The target is 50S ribosomal protein L30e from Candidatus Thermoplasmatota.

Target sequence: MEEQELLRELRRAAESGRITIGLRTTRKALKRGELRLIIAASNCPDEELISKEEIEGVKVIRVSRRNTDLGAFIGKPFPVSVVGIVDPGNSKILQVAGVS

Starting nanobody, numbered sequentially along the chain: QVQLVESGGGLVQAGGSLRLSCAVSGRISSNYLMGWFRQAPGKEREFVAGISLSDDRTYVADSAKGRFTISRDNAKNSVYLQMDSLKPEDTALYYCAAFDPFYSNPEDPEDDIDYWGQGTQVTVSS

A model of the two together, with the target as the first chain:
């Protein structure tokens, strides 16, 4: 899996689809069964997101980028540590992430 | 127990400057950002600028880049927003806030920000 391609598709999902930002909103969406994918920054402090490849049936991908870089990649003027994909929109992010 | 108190708002002509202050009482974790949000009439509250309490890295929204500067004074336990080249569209109620960027979503500020001040009005006349 090419991380740069994943990050480009994440930007497209943020622009054309629907994402969650931050641990609290991402966990809420997970409980509602709304998430297709979780992406975590390299410095995410959450032990479950660091150690698991899947949570409640949703794949977790850790990228090598810190929260400041991840925020910038998706066009946010603040750091972002966790992103949940609810609707990939026009992006190929689920295909690139290997989500069936 | 944390309290945030804003001051420094007021009426200013376009092109002018104001400096907002946010005094902090109590203890905020060094993992937090402190910063400013604003809400213009009929609009949603939006992120303006933030500063990391751990390394003083600053974050500024595109609408404010080059015009607004955030800083802090640890001795006074305060955060400042220097606003230069003010425009009528900067007119808003400005809120000091604090949040942990690992957990909070600044784009859902009503429900997901840990601490808020009461707000200080900035009015920019043409």
């Amino acid at each position: 899996m090419e991380e740069q391609e994943l990050l480009r598709e994440l930007r497209r999902a943020a622009e054309s689809g629907r994402i969650t930002i931050g641990l609290r909103t991402t966990r809420k969406a997970l409980k509602r069964g709304e998430l297709r994918l979780i992406i975590a920054a390299s410095n995410c402090p959450d032990e479950e997101l660091i150690s698991k490849e899947e949570i409640e049936g949703v794949k977790v991908i850790r990228v090598s980028r810190r929260n400041t870089d991840l925020g910038a990649f998706i066009g946010k003027p603040f750091p972002v540590s966790v992103v949940g994909i609810v609707d990939p929109g026009n992006s190929k992010i689920l295909q690139v992430a290997g989500v069936s | 127990q944390v309290q945030l108190v804003e001051s420094g708002g007021g009426l200013v002509q376009a092109g002018g400057s104001l400096r907002l202050s946010c005094a902090v009482s109590g203890r905020i974790s060094s993992n937090y950002l402190m910063g400013w949000f604003r809400q213009a009439p009929g609009k949603e509250r939006e992120f303006v600028a933030g500063i990391s309490l751990s390394d003083d890295r600053t974050y500024v929204a595109d609408s404010a880049k080059g015009r607004f500067t955030i800083s802090r004074d640890n001795a006074k336990n305060s955060v400042y927003l220097q606003m230069d080249s003010l425009k009528p569209e900067d007119t808003a109620l400005y809120y000091c806030a604090a949040f942990d960027p690992f957990y909070s979503n600044p784009e859902d500020p009503e429900d997901d920000i840990d601490y808020w001040g009461q707000g200080t009005q900035v009015t920019v006349s043409s």

All structures and binding outcomes here come from prediction, not measurement.

## Mutant 1

Predicted binding by Y59->K/F102->L/Y103->V falls far below that of the template, the best design so far. In the template, CDR2 residue Y59 lies against target T68, P77, F78 and P79, while CDR3 residues F102 and Y103 form backbone hydrogen bonds with target L23. Removing all three rings leaves no reliable pose, plausibly through lost packing.

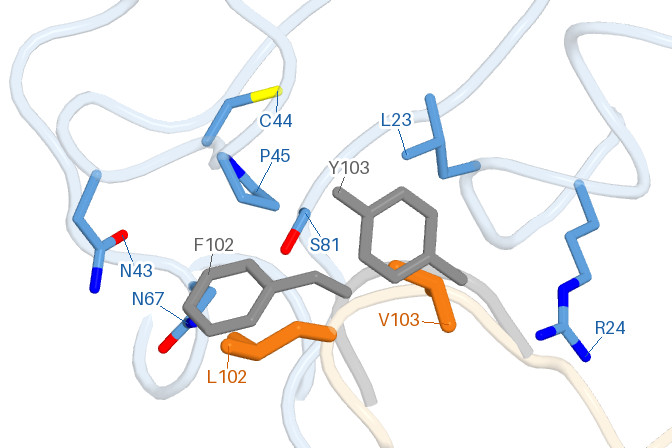
F102->L and Y103->V near target L23, R24 and P45, with old side chains gray, new ones orange and target residues blue. Throughout, dashed lines are the polar contacts of just the one model drawn; some don't hold up in repeat predictions, and the text doesn't count them.

## Mutant 2

The computed affinity conferred by R57->Y/P101->K trails the template's. Y57 still touches target T68 but lacks the arginine's hydrogen bond, and K101 only grazes target P79, where proline packed. Neighboring F102 loses its backbone bond to target L23, which new contacts from Y103 and N105 apparently do not offset.

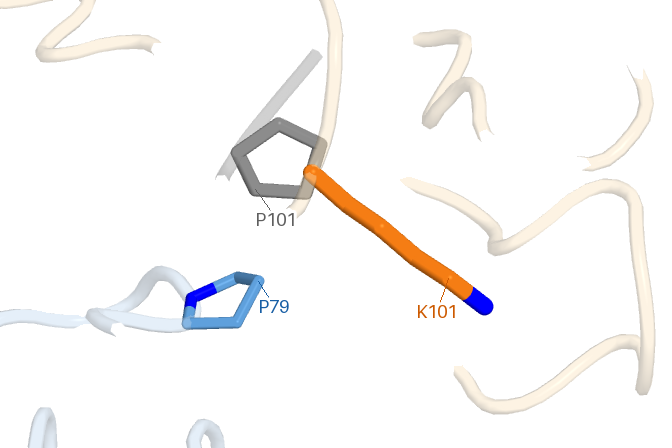
P101->K beside target P79.

## Mutant 3

There is reason to expect that R57->L/F102->R makes binding much weaker. No dependable pose emerges. Leucine cannot reproduce the side-chain hydrogen bond to target T68, and arginine puts a charge where a ring lay against target N43, C44, P45, N67 and S81. Either could be costly.

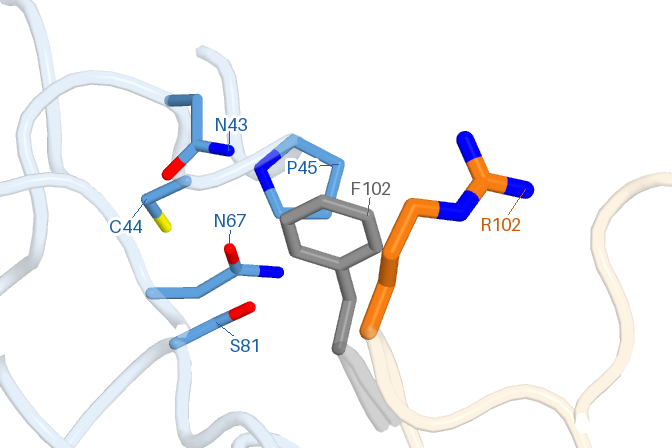
F102->R among target N43, C44, P45, N67 and S81.

## Mutant 4

The D112->Q/D114->W variant's modelled grip is far looser than before. Both CDR3 aspartates form salt bridges with target R24 in the template. The mutant has neither charge and no convincing pose, suggesting that this arginine needs an acidic partner.

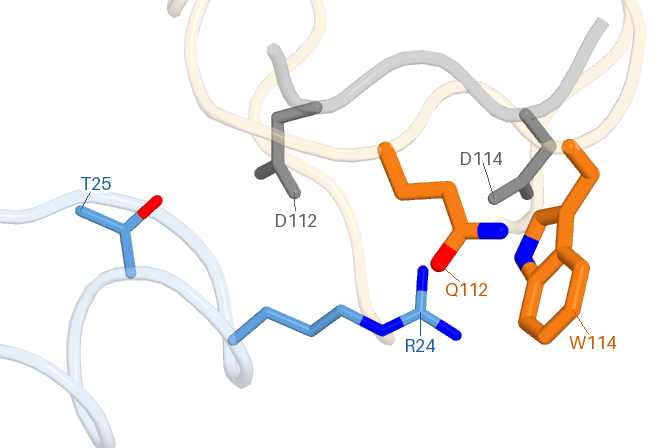
D112->Q and D114->W near target R24 and T25.

## Mutant 5

P101->I/Y103->M/D114->W looks like a step backward in predicted binding. I101 keeps the contact with target P79, and M103 the backbone bonds to target L23 and R24. However, R24 loses its packing with binder position 103, its salt bridge with D114 and its hydrogen bond with S104, a likely source of the decline.

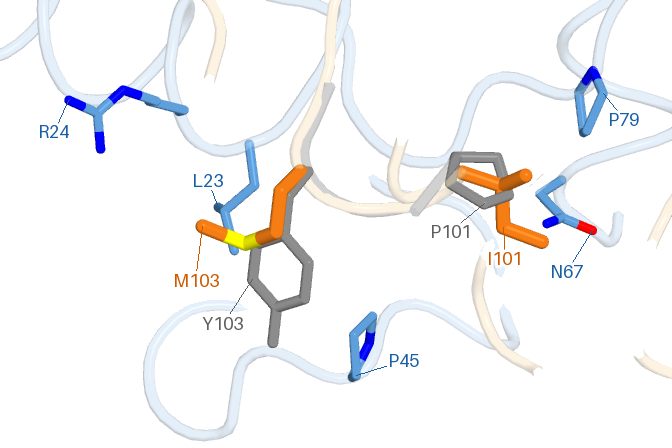
Y103->M and P101->I with target L23, R24 and P79.

## Mutant 6

D100->N/P101->E/F102->Y probably leaves the binder holding the target more tightly, by prediction, and becomes the template. E101 trades packing on target P79 for a hydrogen bond to target N67. Y102 retains a ring against target P45 and adds a backbone-mediated hydrogen bond with target S81, while Y103 also reaches P45. Position 100 makes no steady contact in either form. The added polar bonds may help, though no mutation is tested alone.

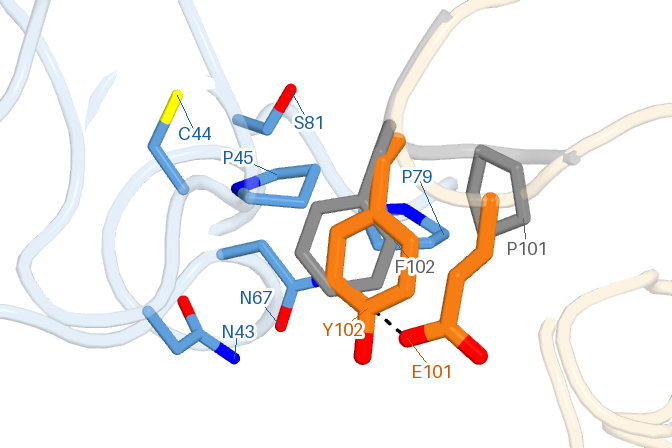
F102->Y and P101->E near target P45, N67, P79 and S81.

## Mutant 7

Predicted binding by D56->G/S104->N surpasses the template's, and both mutations carry forward. CDR2 position 56 has no lasting target contact before or after. N104 gives up the serine's hydrogen bond to target R24 and only brushes G22 and R24. Binder D112 gains packing on target T25, while Y102 loses it on target N67. These contacts do not explain the gain.

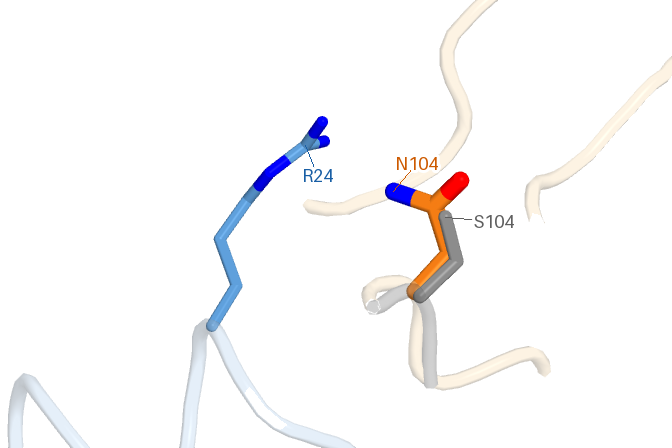
S104->N beside target R24.

## Mutant 8

The computed affinity conferred by Y59->L/Y103->L is far below the template's, with no trustworthy pose. Y59 had hydrogen-bonded to target T68 and covered P77 through P79, while Y103 rested on target L23 and P45. Leucine is hydrophobic too, but may lack the reach and flat face these surfaces require.

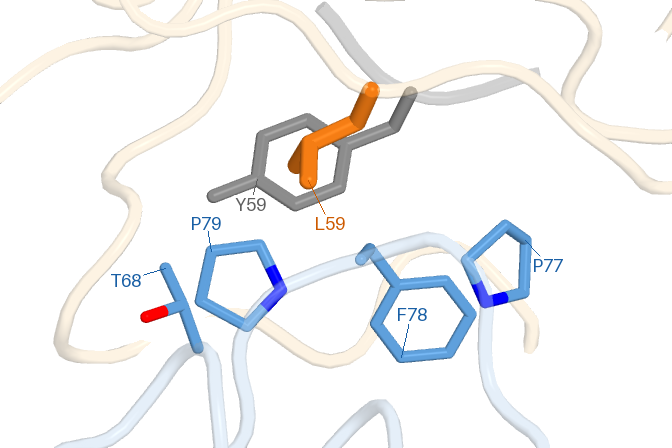
Y59->L near target T68, P77, F78 and P79.

## Mutant 9

Y59->V/Y103->L is expected to make binding much weaker. Of the tyrosine's four target partners, V59 touches only P77. L103 loses target P45, and both it and Y102 lose their backbone bonds to target L23. The smaller side chains seem to leave CDR3 less well seated.

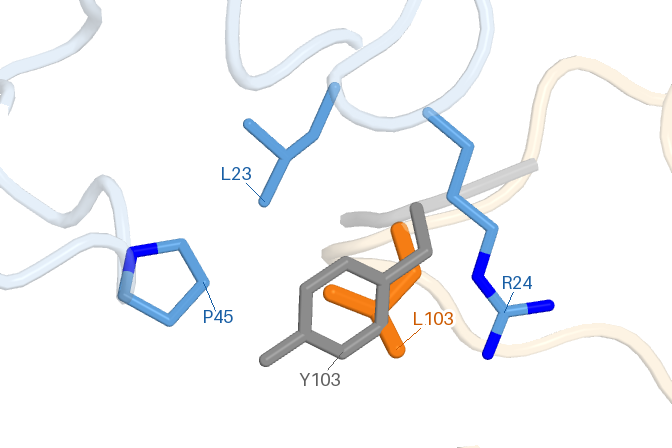
Y103->L with target L23, R24 and P45.

## Mutant 10

The E101->Y/D114->M variant's predicted grip is much looser than before. Y101 packs on target P79 instead of hydrogen-bonding to N67, and M114 cannot maintain the salt bridge to target R24. Binder Y102 also loses its bond with target S81. New contacts elsewhere apparently cannot replace these polar links.

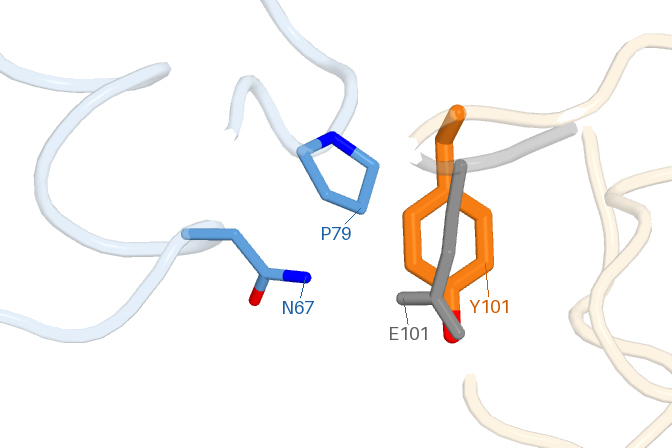
E101->Y near target N67 and P79.

## Mutant 11

Y102->H/N105->Q/P106->K looks like a large step backward in the models, and no pose is reliable. The original CDR3 residues pack on target P45 and S81, I21, and F78, respectively. Shrinking the ring, lengthening the amide and swapping a rigid proline for a flexible cation could each disturb that fit.

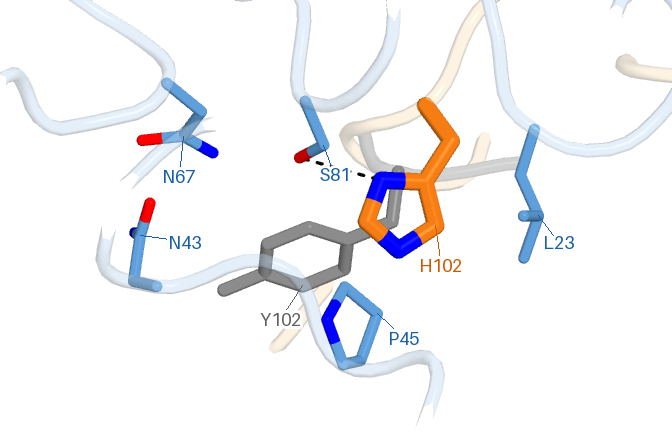
Y102->H among target L23, N43, P45, N67 and S81.

## Mutant 12

Y103->F/D112->E is predicted to leave the binder holding on far less tightly. F103 preserves the tyrosine's contacts with target L23, R24 and P45. E112 still touches target R24 and hydrogen-bonds to T25, but the salt bridge disappears. The position of the charge may therefore matter, although a role for the missing tyrosine hydroxyl cannot be excluded.

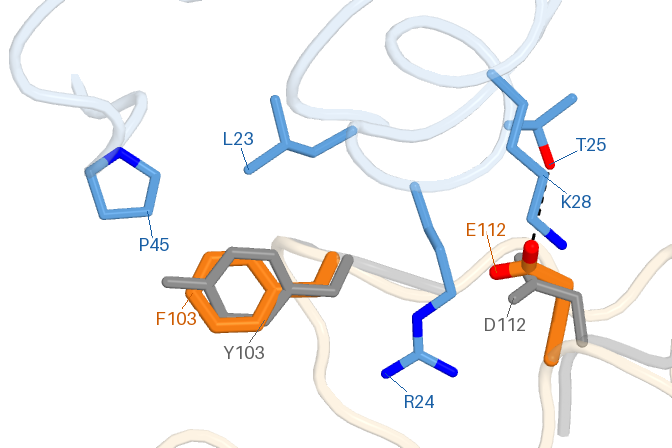
Y103->F and D112->E with target L23, R24, T25 and P45.

## Mutant 13

Computed binding by L33->I/R57->L lags far behind the template's. In CDR1, I33 meets target P79 as leucine did, but L57 scarcely reaches target T68. Binder E101 loses its bond to target N67, and D112 its packing on target R24 and T25. Despite a new salt bridge from D111 to R24, the disturbance seems to spread unfavorably into CDR3.

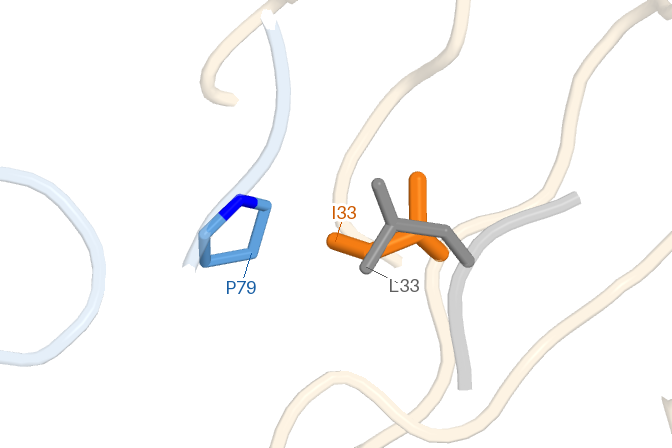
L33->I beside target P79.

## Mutant 14

The predicted affinity conferred by Y103->W/P106->Y falls well short of the template's. Both mutations add bulk, where Y103 fitted against target L23 and P45 and P106 against target F78. Crowding or altered loop shape is plausible, but no reliable pose is available to distinguish them.

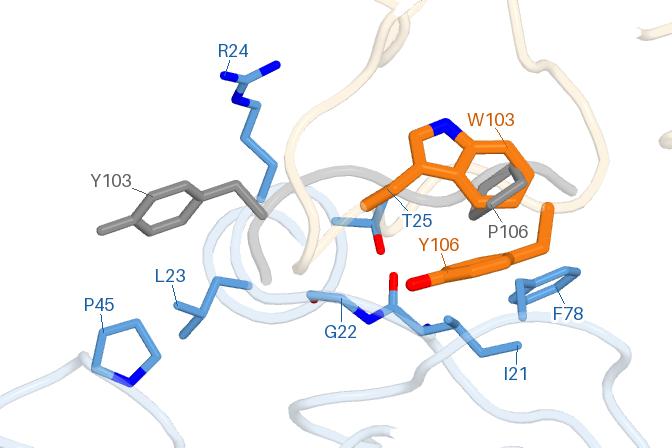
Y103->W and P106->Y, laid onto the earlier design's pose, near target L23, R24, P45 and F78.

## Mutant 15

There is reason to expect that N31->D/E107->D makes binding stronger, and this mutant becomes the template. D107 keeps the glutamate's salt bridge to target K76 and its packing on K76 and F78. CDR1 position 31 makes no steady contact either way. A shorter acid might hold the bridge with less flexibility, but the unchanged contacts leave the cause open.

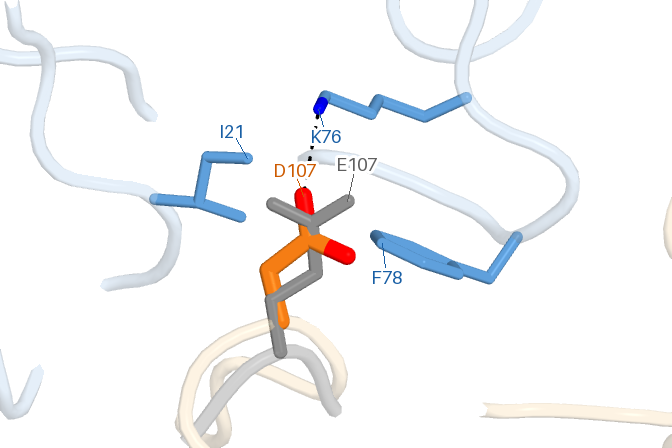
E107->D near target I21, K76 and F78.

## Mutant 16

The R57->G/P106->S/D108->N variant's modelled grip is far looser than before, with no credible pose. R57 had bonded to target T68 and P106 had packed on target F78, whereas D108 only skimmed target T25. Glycine and serine remove contact surface and may also loosen the two loops.

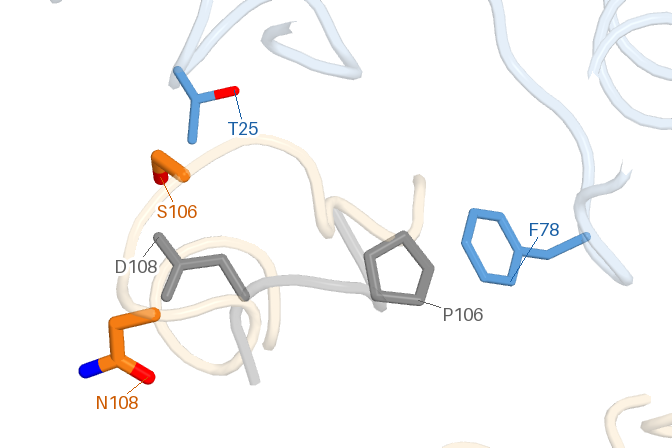
P106->S and D108->N, laid onto the earlier design's pose, near target T25 and F78.

## Mutant 17

Y102->W/D107->S looks like a major setback for predicted binding. W102 still touches target P45 and N67 but loses the backbone bond to target L23. S107 forms no salt bridge and hardly reaches target K76 or F78. An oversized ring and a missing charge could both contribute.

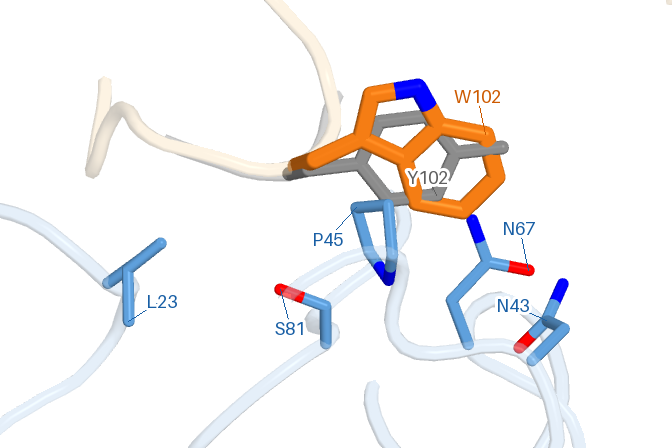
Y102->W among target L23, N43, P45, N67 and S81.

## What the target wants

The best design is mutant 15, which carries N31->D/D56->G/D100->N/P101->E/F102->Y/S104->N/E107->D. It has a confidently modelled interface and is predicted to bind far better than the starting nanobody.

Final sequence: QVQLVESGGGLVQAGGSLRLSCAVSGRISSDYLMGWFRQAPGKEREFVAGISLSDGRTYVADSAKGRFTISRDNAKNSVYLQMDSLKPEDTALYYCAAFNEYYNNPDDPEDDIDYWGQGTQVTVSS

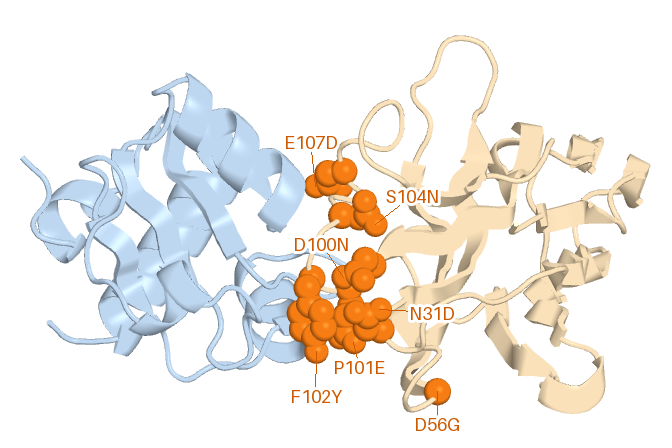
The final complex, with the target pale blue, the binder pale orange and side chains that differ from the start as orange spheres.

The predictions favor a CDR3 that pairs its backbone with target L23 and R24 through tyrosines at 102 and 103, whose rings lie against target P45. They favor acids facing the target's positive charges: aspartates at 112 and 114 for R24, and at 107 for K76. Target P77, F78 and P79 suit hydrophobic cover from binder L33, framework F47, Y59 and P106. Binder R57 and E101 supply hydrogen bonds to target T68 and N67, and N105 rests on target I21.

The predictions disfavor neutralizing those aspartates, shrinking Y59, replacing R57, Y103 or P106, and putting aliphatic, basic or bulkier residues at 102. Because every mutation came with others, these preferences are inferences. The favored mutants all keep the salt bridges and aromatic rings, and each also changes a position with no steady target contact.